Nanobody mutants against a dihydroneopterin aldolase

The target is 7,8-dihydroneopterin aldolase from Flammeovirgaceae: MGKIKLDGIEFFAYHGFYKSERQVGRKFGVDLEVSTDFTKAAEEDSLEETINYEDLYKTIKTEMENPVHLLEFLANNICKKILELFPNVIEVTITLKKYNPPIGGICHSAGVTLSRSREAI

Starting nanobody, numbered sequentially along the chain: QVQLQESGGGLVQPGGSLRLSCAASGDVSSILYMGWYRQSPGKQRELVATIMASGSTSHVYSVKGRFTISRENAKNAWYLQMNSLKPEDTGVYYCHAYTDNARESWGQGTQVTVSS

Predicted structure:
């Protein structure tokens, strides 16, 4: 059982609970980790039995470009979509961060981490 | 904005073959991923196969080696070639599209029945 990671992805996006957040936008960070069996790909130097990082990124990008109110909702949507579209994924973990959040003080980021496994489908 | 129309379902004996087709219309340029789902009697709808934006394909384990998804971009169509069919493949097959607004489109479904 192996893990595939995309770390430090950044988007300028318009998610947020407050209307002003959704109008102005801000930077968001995304880390993604999926668990899969890539034994054959690792032993045979073949892409056929692993997951293409580009497709994972494209899925994340598409969800991040469609604004929602809550990071929890967005995280859940991305996890569910990855499990639906990538049948070889057993478990997915995502961390979403909102940089410079509007919390009334100096804070570098606020975020959520969510994990989902295939048996939840 | 995207409409999907399936065809090719029917009755077939175990070991037989069928080819499902999905034709897309409307805002077809918005389609990122193309796929097939199925719903067997008494079960929830499940993914069968998908083509990603990169052109990579994925098939669930239960159909790997027997079913092949393919696409024909010039016709805005994709296909599911089903070989070595088994009774457990019986169900309603739906074509599916994931679009660039993070939404999904579904066809009406086509019945596949595998029995003697």
């Amino acid at each position: 059982m192996g893990k595939i990671k995309l770390d430090g992805i950044e988007f300028f996006a318009y998610h947020g609970f407050y209307k002003s957040e959704r109008q102005v936008g801000r930077k968001f960070g995304v880390d993604l980790e999926v668990s899969t069996d890539f034994t054959k790909a690792a032993e045979e130097d073949s892409l056929e039995e692993t997951i293409n990082y580009e497709d994972l990124y494209k899925t994340i990008k598409t969800e991040m470009e469609n604004p929602v109110h809550l990071l929890e909702f967005l995280a859940n949507n991305i996890c569910k979509k990855i499990l639906e579209l990538f049948p070889n994924v057993i478990e997915v973990t995502i961390t979403l961060k909102k940089y410079n959040p509007p919390i009334g003080g100096i804070c570098h980021s606020a975020g959520v981490t969510l994990s989902r496994s295939r048996e939840a489908i | 904005q995207v409409q999907l129309q399936e065809s090719g379902g029917g009755l077939v004996q175990p070991g037989g073959s069928l080819r499902l087709s999905c034709a897309a219309s409307g805002d077809v340029s918005s389609i990122l991923y193309m796929g097939w789902y199925r719903q067997s009697p008494g079960k929830q709808r499940e993914l069968v196969a998908t083509i990603m934006a990169s052109g990579s394909t994925s098939h669930v384990y239960s159909v790997k080696g027997r079913f092949t998804i393919s696409r024909e971009n010039a016709k805005n169509a994709w296909y599911l070639q089903m070989n070595s069919l088994k009774p457990e493949d019986t169900g309603v097959y739906y074509c599916h599209a994931y679009t660039d607004n993070a939404r999904e489109s579904w066809g009406q479904g086509t019945q596949v029945t595998v029995s003697s």

None of these binders was made or assayed; all structures and binding effects are computed.

Mutant 1. The reference, meaning the best design so far, is initially the starting nanobody. In its CDR3, Tyr98 lies against the target's Thr62, Lys81 and Leu85 and hydrogen-bonds to Glu63, while Asn101 grazes Asn66. What does Y98R+N101S do? Prediction: The pair is predicted to destabilize the complex severely, and no reliable pose emerges. Losing a ring that spans two target helices is a plausible cause, though the edits are not separated.

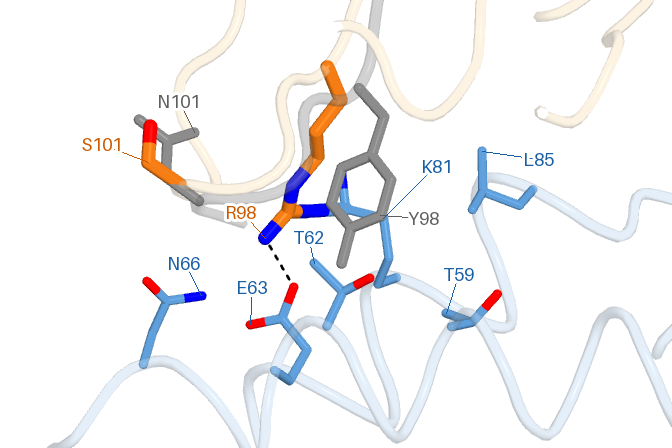
Y98R+N101S near target Thr62, Glu63 and Asn66, with old side chains gray, new ones orange and target residues blue. Dashes in these pictures mark polar contacts in a single prediction; a bond that most other predictions lack is treated as absent in the text.

Mutant 2. In the binder's CDR2, Ser54 hydrogen-bonds to the target's Asp55 through both side chain and backbone, and Ser56 brushes Asn52 and Asp55. How does S54G+S56E fare? Prediction: The modelled interaction gets much weaker, with no trustworthy placement of the binder. Glycine removes a hydroxyl and glutamate brings negative charge to an acidic patch, so either could be responsible.

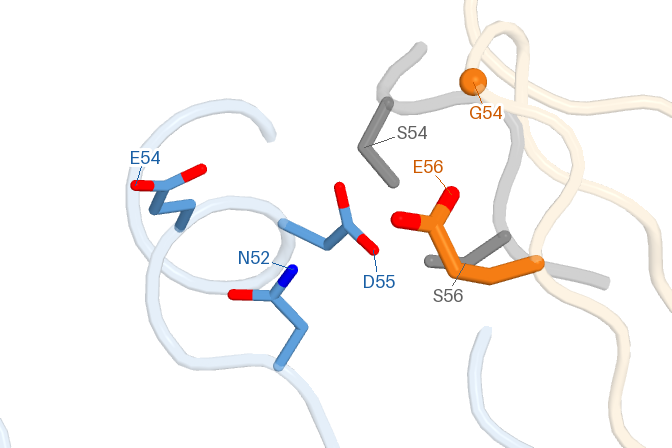
S54G+S56E beside target Asn52, Glu54 and Asp55.

Mutant 3. S54V+T99S replaces the same CDR2 partner of target Asp55, along with a CDR3 threonine that scarcely reaches target Thr62. What follows? Prediction: This mutant is predicted to impair binding. Binder Val54 only skims the target, and Ser99 stays as peripheral as the threonine was. Although the binder's Ser56 picks up a hydrogen bond to Asp55, the bonds lost at position 54 probably matter more.

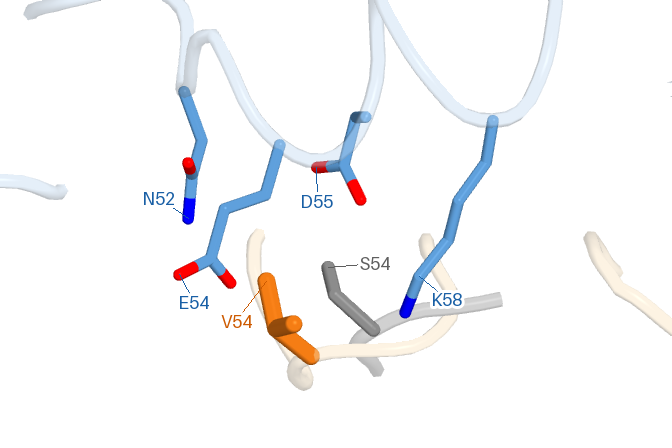
S54V near target Asn52, Glu54 and Asp55.

Mutant 4. What if S54R+S56K puts positive charges in place of both CDR2 serines, one bonded to target Asp55 and the other at the fringe of Asn52 and Asp55? Prediction: The change is predicted to diminish binding sharply, leaving no dependable pose. Opposite charge alone is evidently not enough. Arginine may fit poorly where a small hydroxyl meets the target, and the lysine's own effect is unknown.

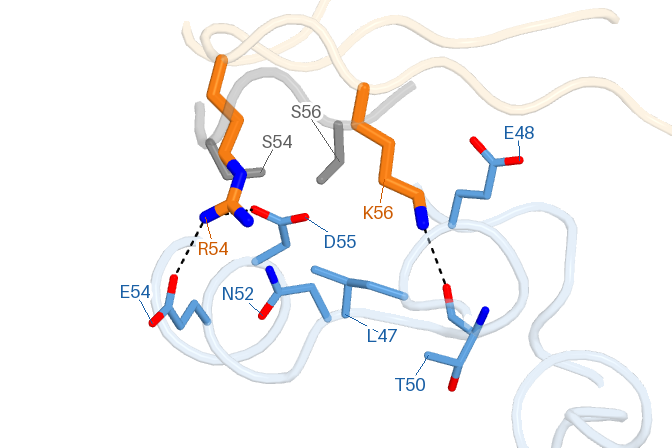
S54R+S56K near target Glu48, Asn52, Glu54 and Asp55.

Mutant 5. The binder's Ala53, in CDR2, sits lightly against target Asp55 and Lys58, and its Asn101 has little contact with Asn66. What is the effect of A53T+N101L? Prediction: The modelled interaction gets weaker. Thr53 hydrogen-bonds to target Lys58 and Leu101 rests on Glu65, but binder Leu32 leaves Lys58 and Ser54 loses its backbone bond to Asp55. The new contacts may come at the expense of existing ones.

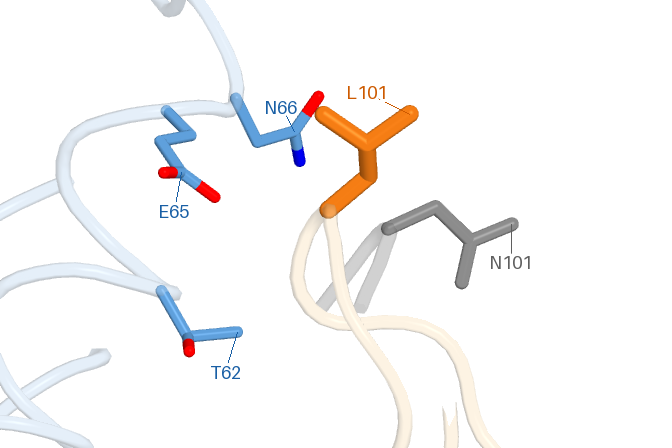
N101L near target Thr62, Glu65 and Asn66.

Mutant 6. Ala102 in the binder's CDR3 nestles against target Glu63 and Asn66. How does the complex respond to A102L? Prediction: This single edit is predicted to destabilize it greatly, and no convincing pose is found. The likely reason is that a space suited to a methyl group cannot hold leucine.

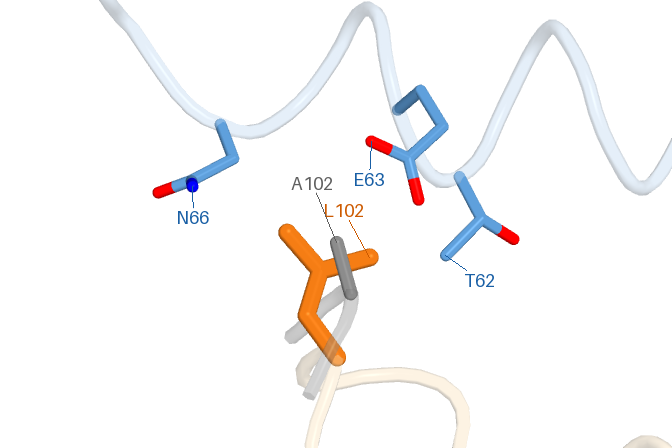
A102L beside target Thr62, Glu63 and Asn66.

Mutant 7. What does N101L do alone, replacing the CDR3 asparagine that grazes target Asn66? Prediction: Modelled binding is essentially unchanged. Leu101 leans on target Glu65, and neighboring Ala102 trades Asn66 for Thr62. The position seems tolerant, which points to A53T, alone or in combination, as the liability in mutant 5.

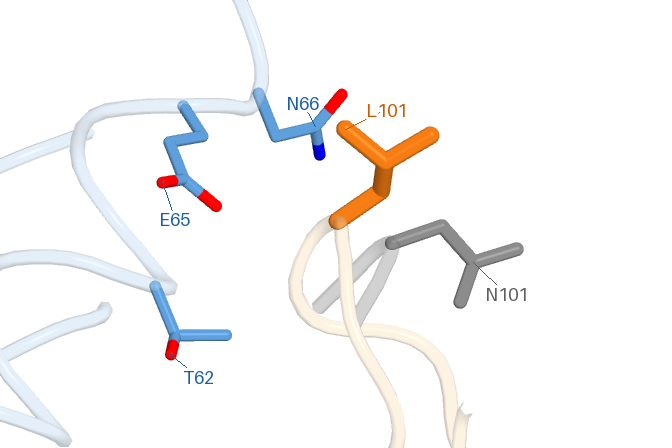
N101L with target Thr62, Glu65 and Asn66.

Mutant 8. Leu32 in CDR1 lies on the target's helical Lys58 and Thr62, and Ala102 in CDR3 on Glu63 and Asn66. What comes of L32Q+A102P? Prediction: The pair is predicted to impair binding heavily, and the binder cannot be placed with confidence. Glutamine makes a nonpolar contact polar and proline constrains the loop backbone, so either might be at fault.

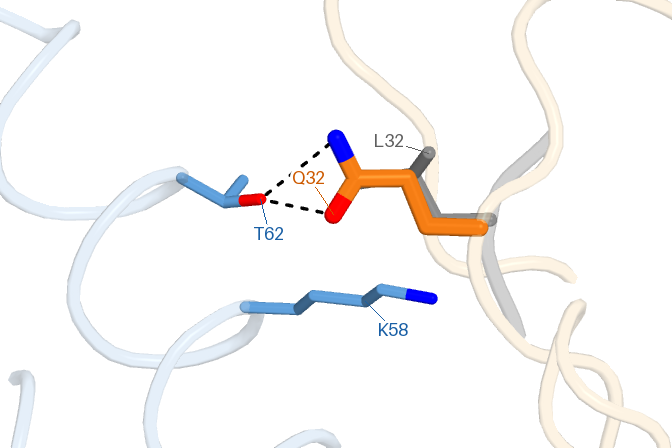
L32Q beside target Lys58 and Thr62.

Mutant 9. S54A removes just the hydroxyl from the CDR2 serine bonded to target Asp55. What is the result? Prediction: The edit is predicted to diminish binding. Ala54 keeps no lasting contact, and binder Leu32 slips off target Lys58. New hydrogen bonds from binder Ser56 to Asp55 and Tyr37 to the Glu84 backbone do not compensate, suggesting that the hydroxyl at 54 helps anchor the loop.

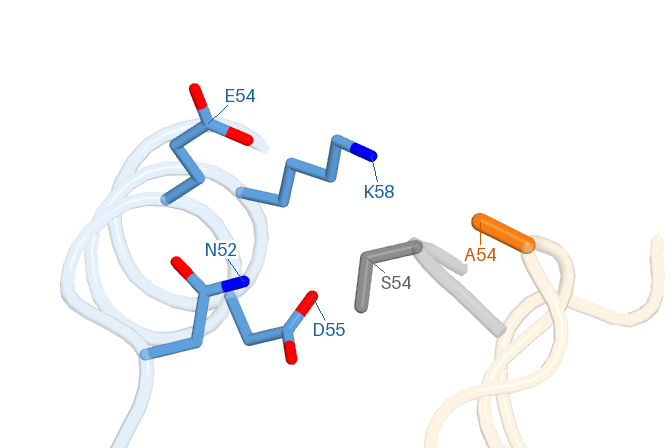
S54A near target Asn52, Glu54, Asp55 and Lys58.

Mutant 10. The binder's Leu32 touches target Lys58 and Thr62, and the backbone of its CDR3 Asp100 hydrogen-bonds to Asn66. Where does L32F+D100L lead? Prediction: It is predicted to destabilize the complex. Phe32 covers target Lys58, Thr59 and Leu85, and the backbone bond from position 100 moves to Thr62. Meanwhile binder Tyr33 loses its hydrogen bonds to Asp55 and Thr59, perhaps because the larger ring next door displaces it, though neither edit is tried alone.

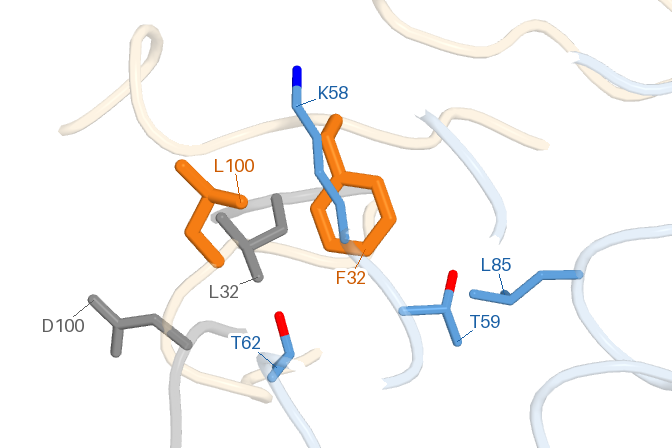
L32F+D100L near target Lys58, Thr59, Thr62 and Leu85.

Mutant 11. What happens when N101Y puts an aromatic ring at the CDR3 position that only skims target Asn66? Prediction: The edit is predicted to improve binding, and this mutant becomes the reference. Tyr101 lies against target Glu65 and hydrogen-bonds to it through its own backbone, while Ala102 shifts from Asn66 to Thr62. Leucine gave similar packing without that bond, so the ring may seat the loop more favorably.

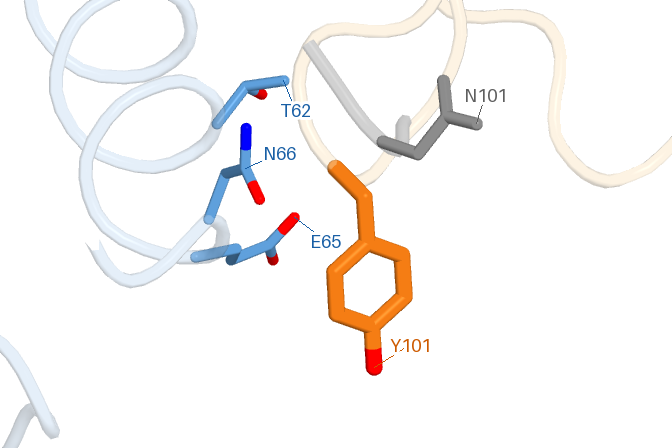
N101Y beside target Thr62, Glu65 and Asn66.

Mutant 12. The binder's Tyr98 still bridges target Thr62, Glu63, Lys81 and Leu85, and Ala102 now rests on Thr62 and Glu63. How does Y98D+A102G compare? Prediction: The modelled interaction becomes far weaker. The pose shifts, with Asp98 meeting target Tyr18 and Ser20, Gly102 hardly reaching Phe17 and Tyr18, and binder Tyr33 losing its bonds to the Asp55 and Thr59 backbone. Stripping both side chains probably leaves CDR3 too little to hold the original site.

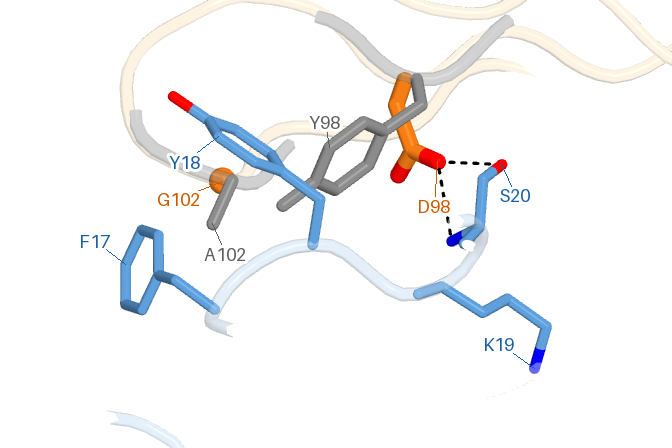
Y98D+A102G near target Phe17, Tyr18 and Ser20, with the old binder laid onto the new pose.

Mutant 13. S54A+Y101F deletes hydroxyls from binder Ser54, bonded to target Asp55, and Tyr101, which lies on Glu65. What is expected? Prediction: Together they are predicted to impair binding. Phe101 keeps the tyrosine's contacts, but Ala54 merely brushes Asp55, and framework Lys64 loses its salt bridge to target Glu49. Given mutant 9, S54A is the likelier cause.

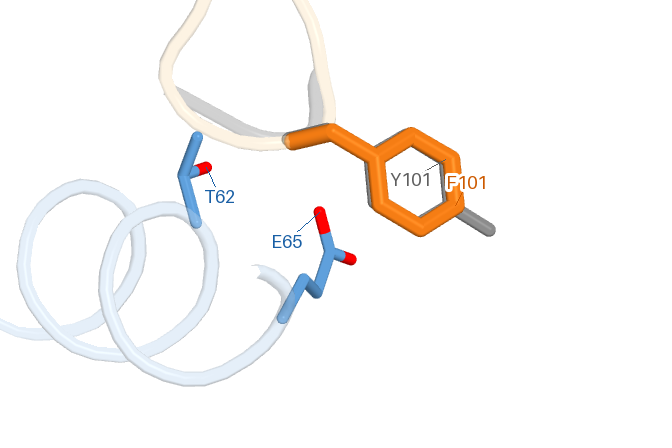
Y101F beside target Thr62 and Glu65.

Mutant 14. What does A102Q do, placing a polar side chain where the CDR3 alanine meets target Thr62 and Glu63? Prediction: It is predicted to diminish binding drastically, with no credible pose. Since polar glutamine and nonpolar leucine fare alike, the limit here appears to be size.

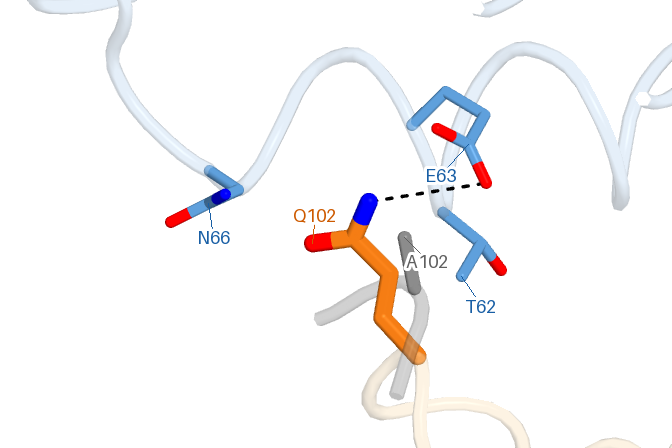
A102Q near target Thr62, Glu63 and Asn66.

Mutant 15. In CDR2, Met52 contacts target Asp55, Leu85 and Phe86, while Ser56 remains at the edge of Asn52 and Asp55. How does M52F+S56R turn out? Prediction: The pair is predicted to boost binding, and both edits enter the reference. Phe52 keeps Asp55 and Phe86 but gives up Leu85. Arg56 lies along target Asn52, hydrogen-bonds to it, and forms salt bridges with Glu54 and Asp55. Binder Ser54 loses its backbone bond but, unlike in mutant 4, retains its hydroxyl. Charge pairing plausibly contributes, although the edits cannot be credited separately.

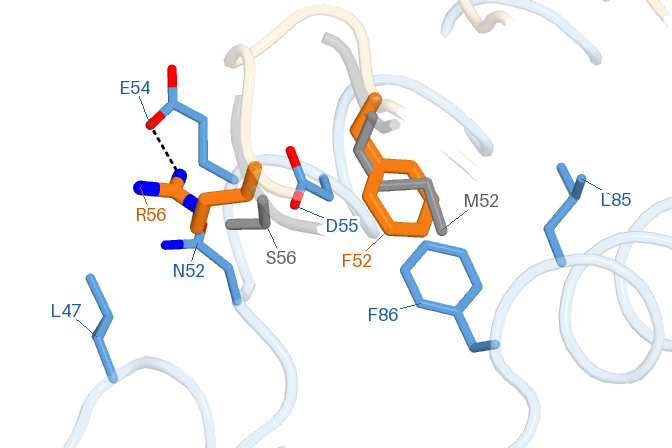
M52F+S56R among target Asn52, Glu54, Asp55 and Phe86.

Mutant 16. The binder's Phe52 now presses on target Asp55 and Phe86. What is the consequence of F52P? Prediction: The edit is predicted to destabilize the complex profoundly, and no pose can be trusted. Proline lacks the reach of methionine or phenylalanine and may also distort CDR2.

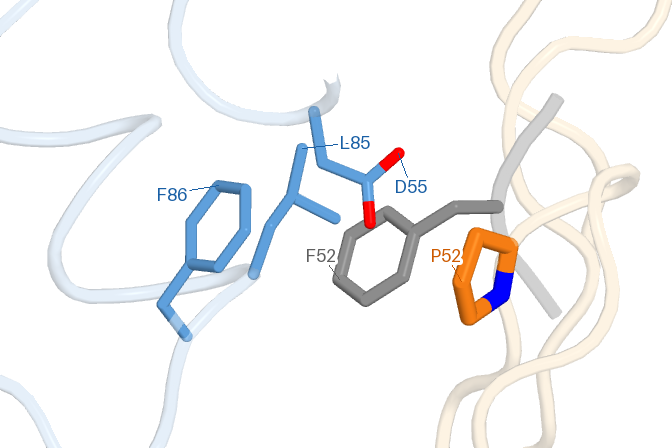
F52P near target Asp55, Leu85 and Phe86.

Mutant 17. Glu104 in CDR3 forms a salt bridge with target Lys81 but sits near the like-charged Glu84. What does E104I do? Prediction: The modelled interaction gets stronger, and the edit is kept. Ile104 rests against target Lys81, Glu84 and Leu85. Binder Tyr37 moves its hydrogen bond to the Glu84 backbone, Thr50 bonds to the Leu85 backbone and Leu47 reaches Phe86, while Val60 leaves Pro87. Relieved repulsion and added nonpolar contact probably outweigh the lost salt bridge.

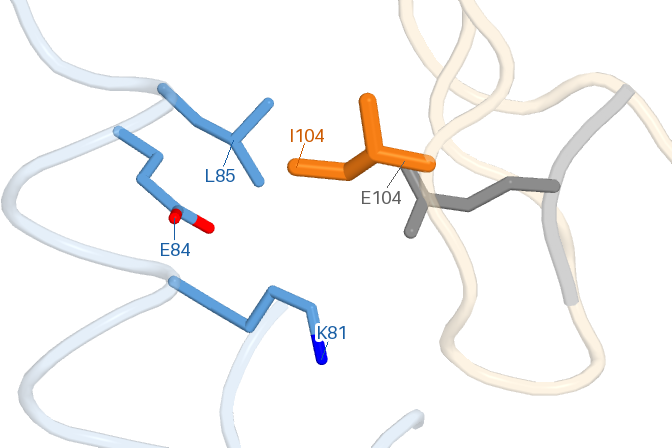
E104I against target Lys81, Glu84 and Leu85.

The best design overall carries M52F+S56R+N101Y+E104I and, with a confidently modelled interface, is predicted to bind far better than the start: QVQLQESGGGLVQPGGSLRLSCAASGDVSSILYMGWYRQSPGKQRELVATIFASGRTSHVYSVKGRFTISRENAKNAWYLQMNSLKPEDTGVYYCHAYTDYARISWGQGTQVTVSS

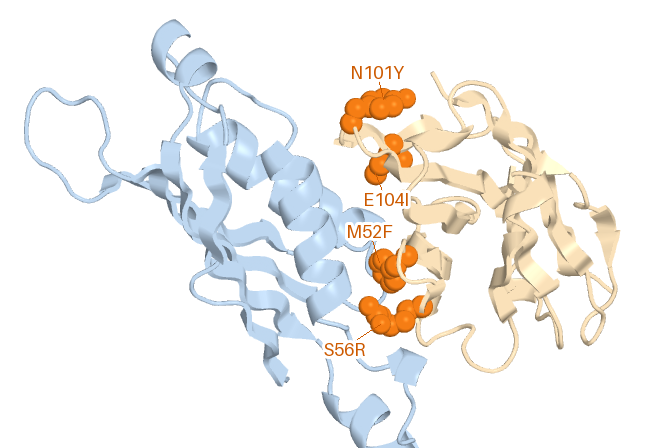
The final complex, with the target pale blue, the binder pale orange and the changed side chains as orange spheres.

The predictions favor a binder that grips the target's helix from Glu54 to Glu63 and covers the stretch from Lys81 to Pro87. Binder Tyr33 and Tyr98 span both, combining ring packing with hydrogen bonds, and Leu32 rests on the helix. Position 52 suits a large hydrophobic side chain against target Phe86, and position 104 suits isoleucine near Leu85. The target's acidic Glu54 and Asp55 are best met by serine at binder position 54 and arginine at 56, the latter supported only alongside Phe52. Position 102 favors alanine. Position 101 favors tyrosine, although its Glu65 contact is not evident in the final model, leaving the reason uncertain.

The predictions argue against bulk at binder position 102, proline at 52, loss of the hydroxyl at 54 and negative charge beside target Glu84. On the weaker evidence of paired edits, they also discourage replacing the binder's Leu32, Ala53 or Tyr98.